Side-chain replacements in a minibinder for a Streptomyces ankyrin repeat protein

The target is an ankyrin repeat protein from Streptomyces, possibly one domain of it.

Target sequence: MPADELTAAFWSACHGGQLSTARYLLSERVDLDWIGYGAATPLDIALTSRNEDLIAWLRTVGAPTRAELPPA

Starting minibinder: SKSPQEEKVERIKRVMKRVAKGVVEEAAKKGKKKSISDEQIDEIIEQMGFEEADDEESLQEKMAAFFQKVDEALQ

Backbone model:
């Protein structure tokens, strides 16, 4: 499976506030650093969802905001 | 015979199916009594209507809606 579909699904789960889906997808080796729509990482987009459990979990697993990524 | 767009839609459906099965298995490990079958998962995927012409925003919205329907079916 191309990694970009799994990573896009992970980003989408974070956008939708779907913690159980995001937990499963992490076990499938997704790119936590991927930058999606609006130049947002999965954590960036999860912050717009106001799902505090998801946000806390993402912090626990080391997901970065875009600002936390190294410069290009 | 398959176009690159048809291949993308097929990959997305396979990913949606794989994720739903994983979510169902994790719920069962946590003692949830409700489950959904592979056939029910397939029906939800078809309801989402993933299309070759979907832009990335539409794909994201459909994926999020799919994950919500799976969660709701397991409640």

All structures and binding outcomes below are computational estimates, and none has been measured.

1. Under V23I/E56R, predicted affinity falls sharply from that of the parent, the best design so far and here the starting sequence. In the parent, binder Val23 rests against target Thr21, while binder Glu56 has no stable partner. The mutant cannot be placed reliably on the target, so neither the larger isoleucine nor the reversed charge can be singled out.

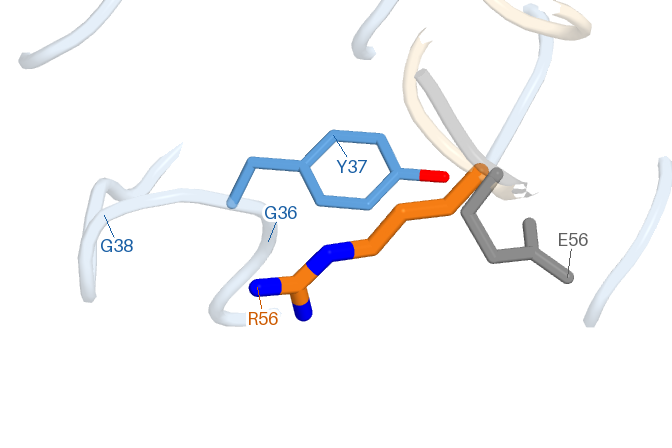
E56R near target Gly36, Tyr37 and Gly38, overlaid on the parent's pose, with the old side chain gray, the new one orange and target residues blue. Dashes in these pictures mark polar contacts in a single prediction; the text counts only contacts that most of the models share.

2. R11Y appears to impair binding in the prediction. Arg11, in binder helix 1, lies against target Pro2 and Glu5 and forms a salt bridge with the latter. Tyrosine still touches Glu5 and hydrogen-bonds to its backbone, but probably cannot make up for the lost charge pair. Binder Val15 and Val19 also lose contact with target Leu6 and Tyr24, respectively.

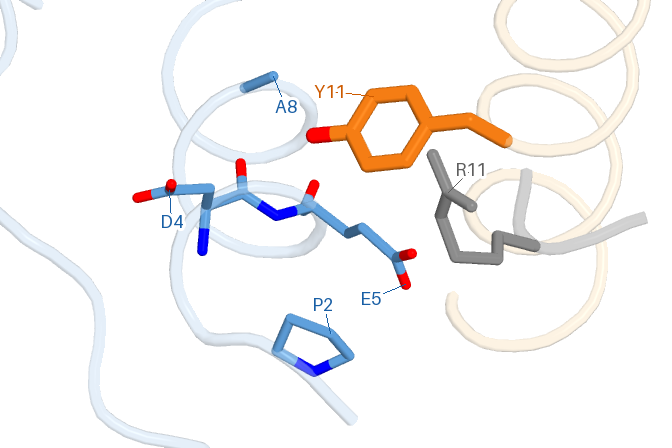
R11Y beside target Pro2, Asp4, Glu5 and Ala8.

3. R18L/D71P renders the modelled binder less sticky, and its position on the target becomes uncertain. Leucine cannot reproduce the salt bridge from binder Arg18 to target Glu28. Binder Asp71 only grazes target Gln18 and Ser20, but proline there could disrupt helix 3. Either replacement may be responsible.

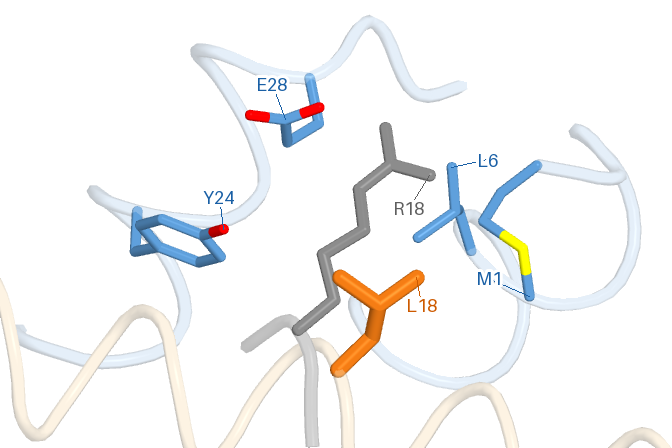
R18L with target Met1, Leu6, Tyr24 and Glu28.

4. For V19A/K30E, the predicted binding outlook is neutral, and the parent is retained. Binder Ala19 reaches target Tyr24 and Leu25, as valine does. Binder Glu30 removes the like-charge pairing of Lys30 with target Arg23 but finds no steady partner. Both effects may be small, or they may cancel.

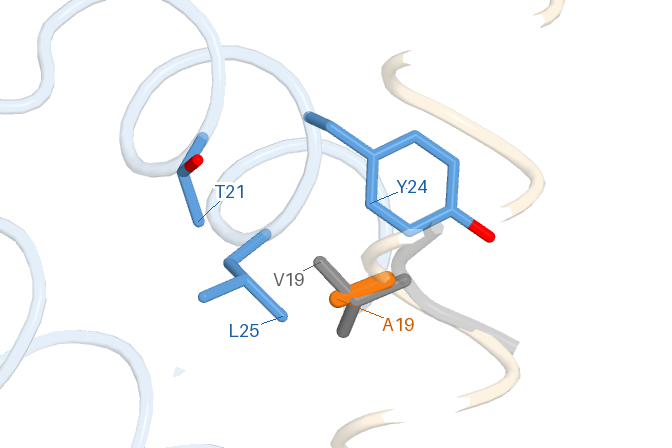
V19A facing target Thr21, Tyr24 and Leu25.

5. For V19N, the model expects binding to fall steeply. The contacts of binder Val19 with target Tyr24 and Leu25 give way to an unreliable binding arrangement. Asparagine's polar amide, reaching farther than valine's methyl groups, is probably a poor match for this hydrophobic site.

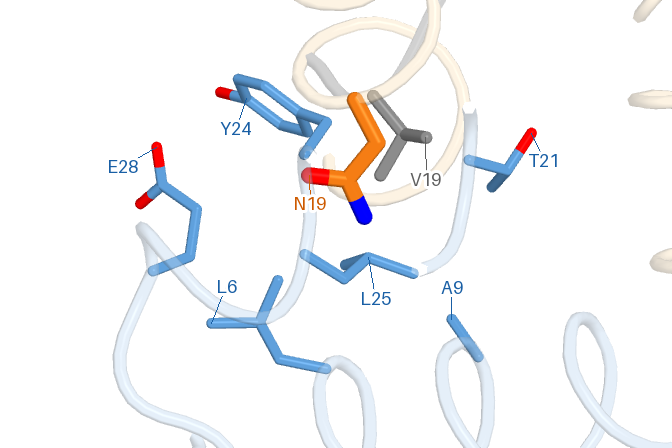
V19N overlaid on the parent's pose, among target Leu6, Ala9, Thr21, Tyr24, Leu25 and Glu28.

6. Under E57N/F67H, computed affinity goes down. Phe67, in binder helix 3, covers target Ala9, Ala13, Gln18 and Thr21. Histidine occupies much the same site and hydrogen-bonds to target Ser12 and the Ala9 backbone, while binder Asn57 sits closer against target Tyr37 than glutamate does. Binder Val19 loses target Tyr24. The new bonds may not repay burial of a more polar ring, although neither replacement is tested alone.

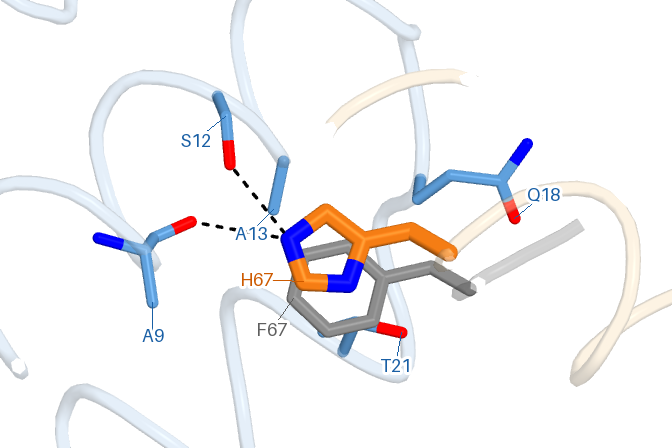
F67H with target Ala9, Ser12, Ala13, Gln18 and Thr21.

7. R18E/F67Y appears to weaken predicted binding and yields no dependable model of the complex. Binder Glu18 would face target Glu28 with repulsion in place of a salt bridge. Binder Tyr67 would bring a hydroxyl to the site lined by target Ala9 and Ala13. Both are plausible costs.

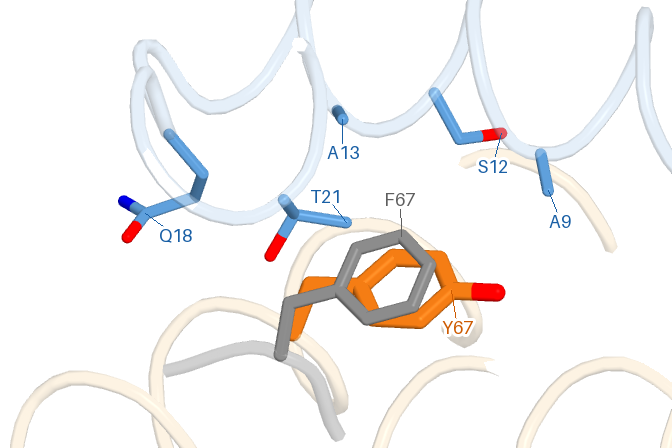
F67Y among target Ala9, Ser12, Ala13, Gln18 and Thr21.

8. Q60L renders the binder much stickier in the model, and this mutant becomes the parent. Gln60, in binder helix 3, rests only on target Trp11. Leucine nestles among target Ala8, Trp11, Trp34 and Tyr37, and a backbone hydrogen bond forms with target Ser12. A nonpolar side chain probably suits this aromatic pocket better than an amide. Binder Glu56, Glu61 and Ala64 also settle against target Trp34, Tyr37 and Ser12, respectively, although binder Phe67 loses target Gln18.

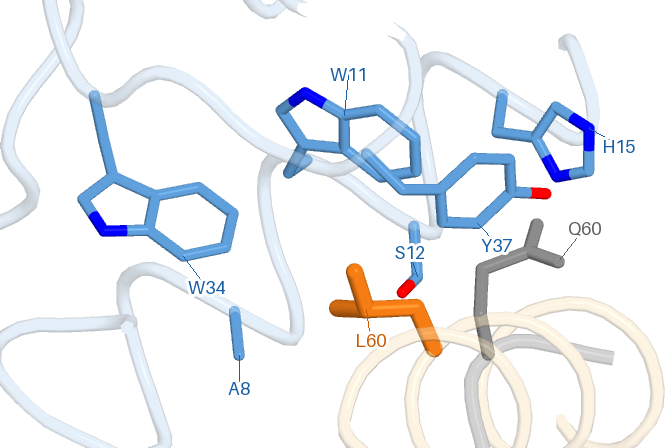
Q60L with target Ala8, Trp11, Ser12, His15, Trp34 and Tyr37.

9. For F67A/Q68K, the predicted outlook is strongly negative. Binder Phe67 now spans target Ala9, Ser12, Ala13 and Thr21, whereas alanine touches only Gln18 and Thr21. Binder Lys68 also gives up the hydrogen bond from Gln68 to target Gln18. Removing the ring likely leaves a hydrophobic patch uncovered, though the two effects are not separated.

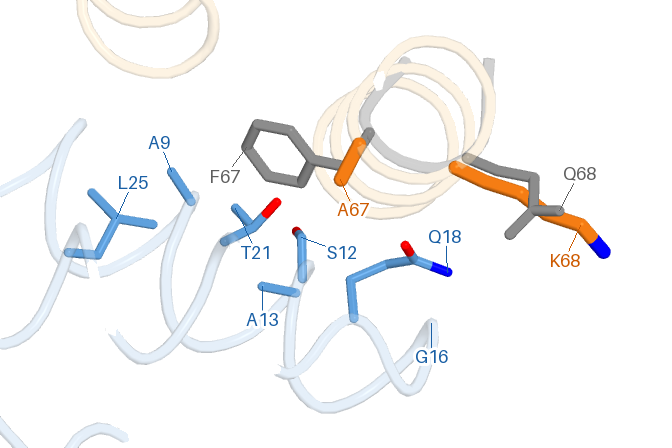
F67A/Q68K with target Ala9, Ser12, Ala13, Gly16, Gln18, Thr21 and Leu25.

10. For Q68Y, the model expects binding to hold, and the parent stays. Binder Tyr68 merely brushes target Gln18, and the hydrogen bond is gone. That bond therefore seems dispensable, which points toward F67A as the larger cost in the preceding mutant.

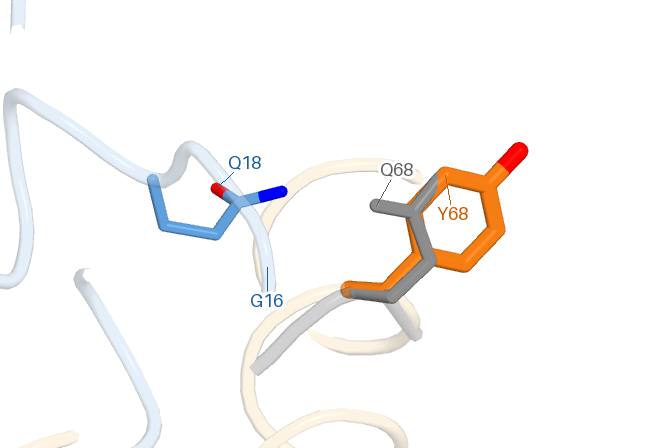
Q68Y near target Gly16 and Gln18.

11. Under E61W, predicted affinity declines. Binder Glu61 lies against target Tyr37 and hydrogen-bonds to it, while tryptophan makes no lasting contact. Binder Glu57 takes over the hydrogen bond, but Leu60 loses touch with the same tyrosine. A carboxylate at position 61 may help hold that ring against the leucine.

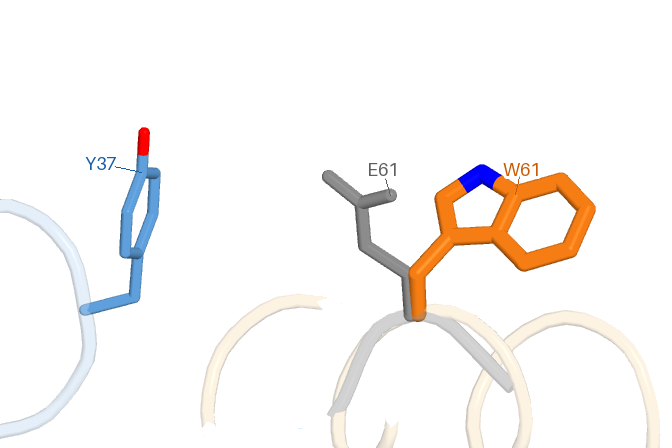
E61W beside target Tyr37.

12. E56V appears to have no effect on computed binding and is not carried forward. Glutamate and valine at binder position 56 both lean on target Trp34, suggesting that this contact does not depend on charge.

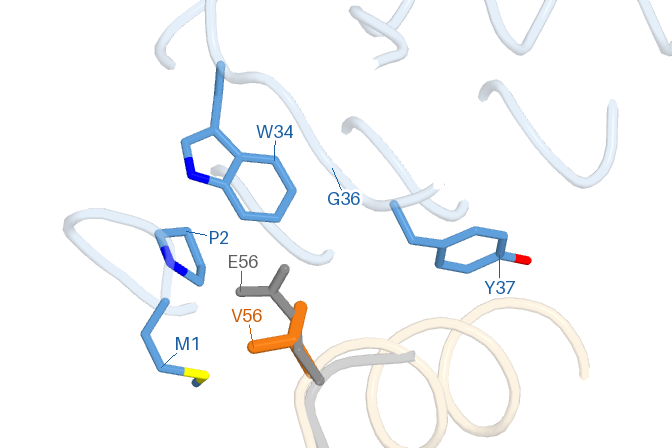
E56V with target Met1, Pro2, Trp34, Gly36 and Tyr37.

13. V19T/G22A renders the modelled binder stickier, and both replacements enter the parent. Binder Thr19, shaped like valine, preserves the contacts with target Tyr24 and Leu25. Binder Ala22 sets a methyl group against Tyr24, which glycine scarcely reaches, and may also steady helix 1. Binder Lys30 no longer sits close to target Arg23. The contribution of each replacement is unresolved.

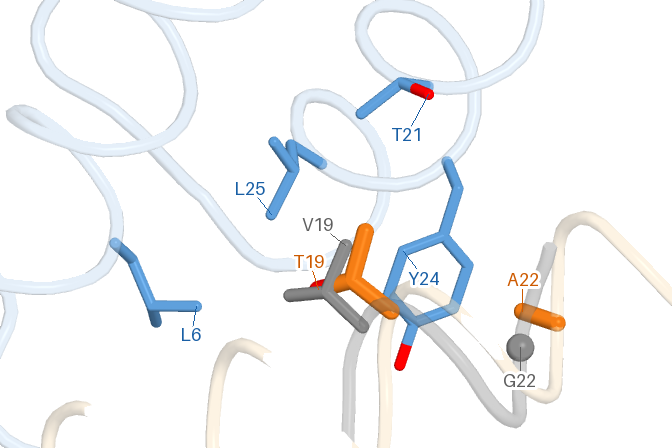
V19T/G22A facing target Leu6, Thr21, Tyr24 and Leu25.

14. For V23G, the predicted outlook is negative. Glycine at binder position 23 loses valine's contact with target Thr21 and may loosen the helix. Farther away, binder Glu61 slips off target Tyr37 as Glu57 gains a hydrogen bond to it. The missing side chain is the simplest explanation.

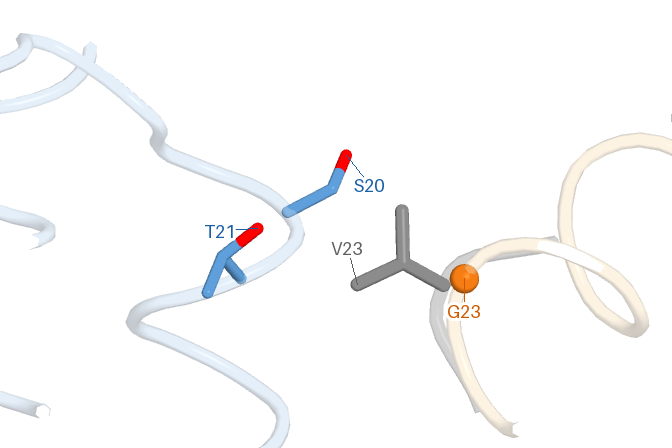
V23G near target Ser20 and Thr21.

15. For R14G/L60I, the model expects binding to fall. Binder Ile60 keeps the target's aromatic pocket and the backbone hydrogen bond, but leans on target Ser12 instead of Ala8, and binder Glu61 loses close contact with target Tyr37. Binder Arg14 only skims target Met1, yet glycine there could destabilize helix 1. Either altered pocket fit or helix flexibility may account for the decline.

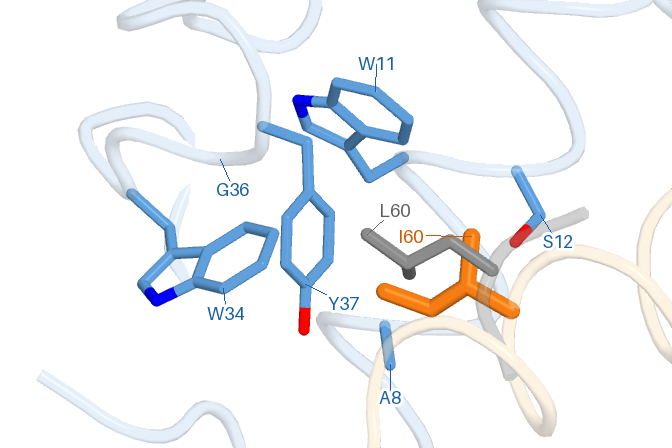
L60I among target Ala8, Trp11, Ser12, Trp34, Gly36 and Tyr37.

16. Under A22V/E56L, predicted affinity holds steady, and the parent is unchanged. Binder Val22 meets target Tyr24 and binder Leu56 meets target Trp34, just as their predecessors do. The added hydrophobic bulk finds no new partners.

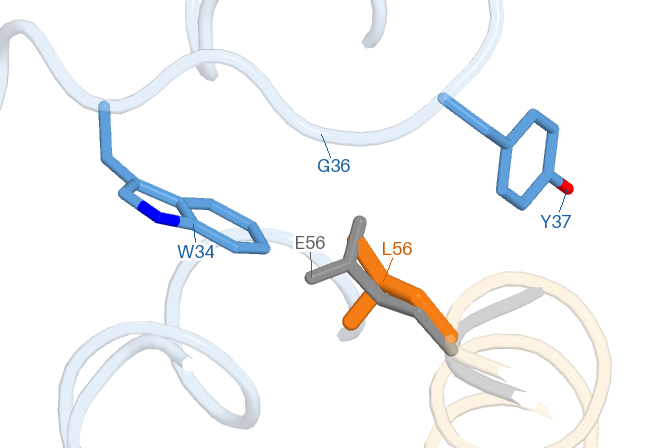
E56L beside target Trp34, Gly36 and Tyr37.

17. E57D/L60Y appears to impair modelled binding. Binder Asp57 stays against target Tyr37, and binder Tyr60 keeps all of leucine's partners. However, binder Glu56 and Glu61 no longer rest on target Trp34 and Tyr37, respectively. The larger ring may displace these neighbours, though a role for E57D is not excluded.

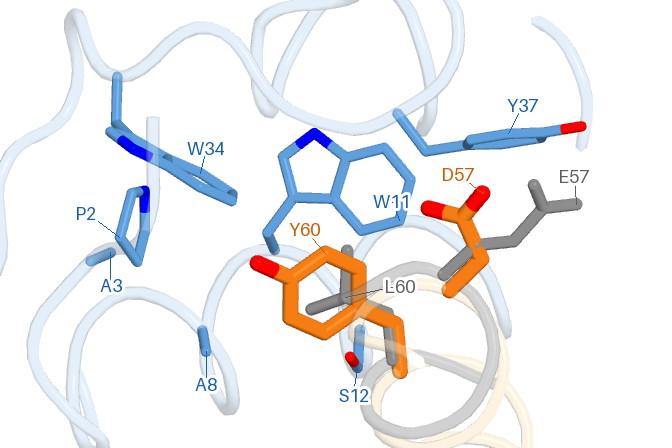
E57D/L60Y with target Pro2, Ala3, Ala8, Trp11, Ser12, Trp34 and Tyr37.

18. E61D/A64F renders the binder stickier in the prediction, and both replacements are kept. Binder Asp61 maintains glutamate's contact and hydrogen bond with target Tyr37. Binder Phe64 trades alanine's contact with target Ser12 for a surface formed by target His15 and Gly16. Covering that surface with a ring plausibly helps, but neither replacement is isolated.

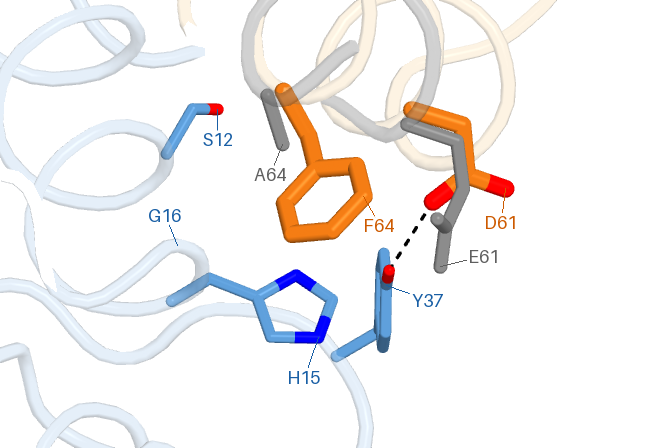
E61D/A64F with target Ser12, His15, Gly16 and Tyr37.

The best design overall carries V19T/G22A/Q60L/E61D/A64F. Its interface is modelled with confidence, and it is predicted to bind far better than the starting minibinder.

Final sequence: SKSPQEEKVERIKRVMKRTAKAVVEEAAKKGKKKSISDEQIDEIIEQMGFEEADDEESLLDKMFAFFQKVDEALQ

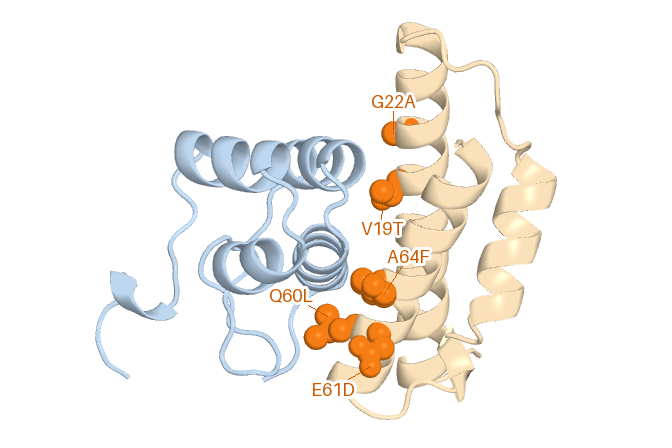
The final complex, with the target pale blue, the binder pale orange and side chains that differ from the start as orange spheres.

On binder helix 3, the predictions favor leucine at position 60, within the target's Trp11, Trp34 and Tyr37 pocket, and phenylalanine at 67, over target Ala9 and Ala13. They also favor a carboxylate at 61 for target Tyr37, with aspartate there accompanied by Phe64 over target His15 and Gly16. Binder positions 56 and 68 are more tolerant.

On helix 1, they favor arginines at 11 and 18, opposite target Glu5 and Glu28. Compact side chains suit the rest: valine or threonine at 19 and alanine at 22 against target Tyr24, and valine at 23 against target Thr21.

The clearest replacements to avoid are tyrosine at 11, asparagine at 19, glycine at 23 and tryptophan at 61. On the weaker evidence of double mutants, the predictions also disfavor removing binder Arg18, exchanging Leu60 for isoleucine or tyrosine, and making position 67 smaller or more polar.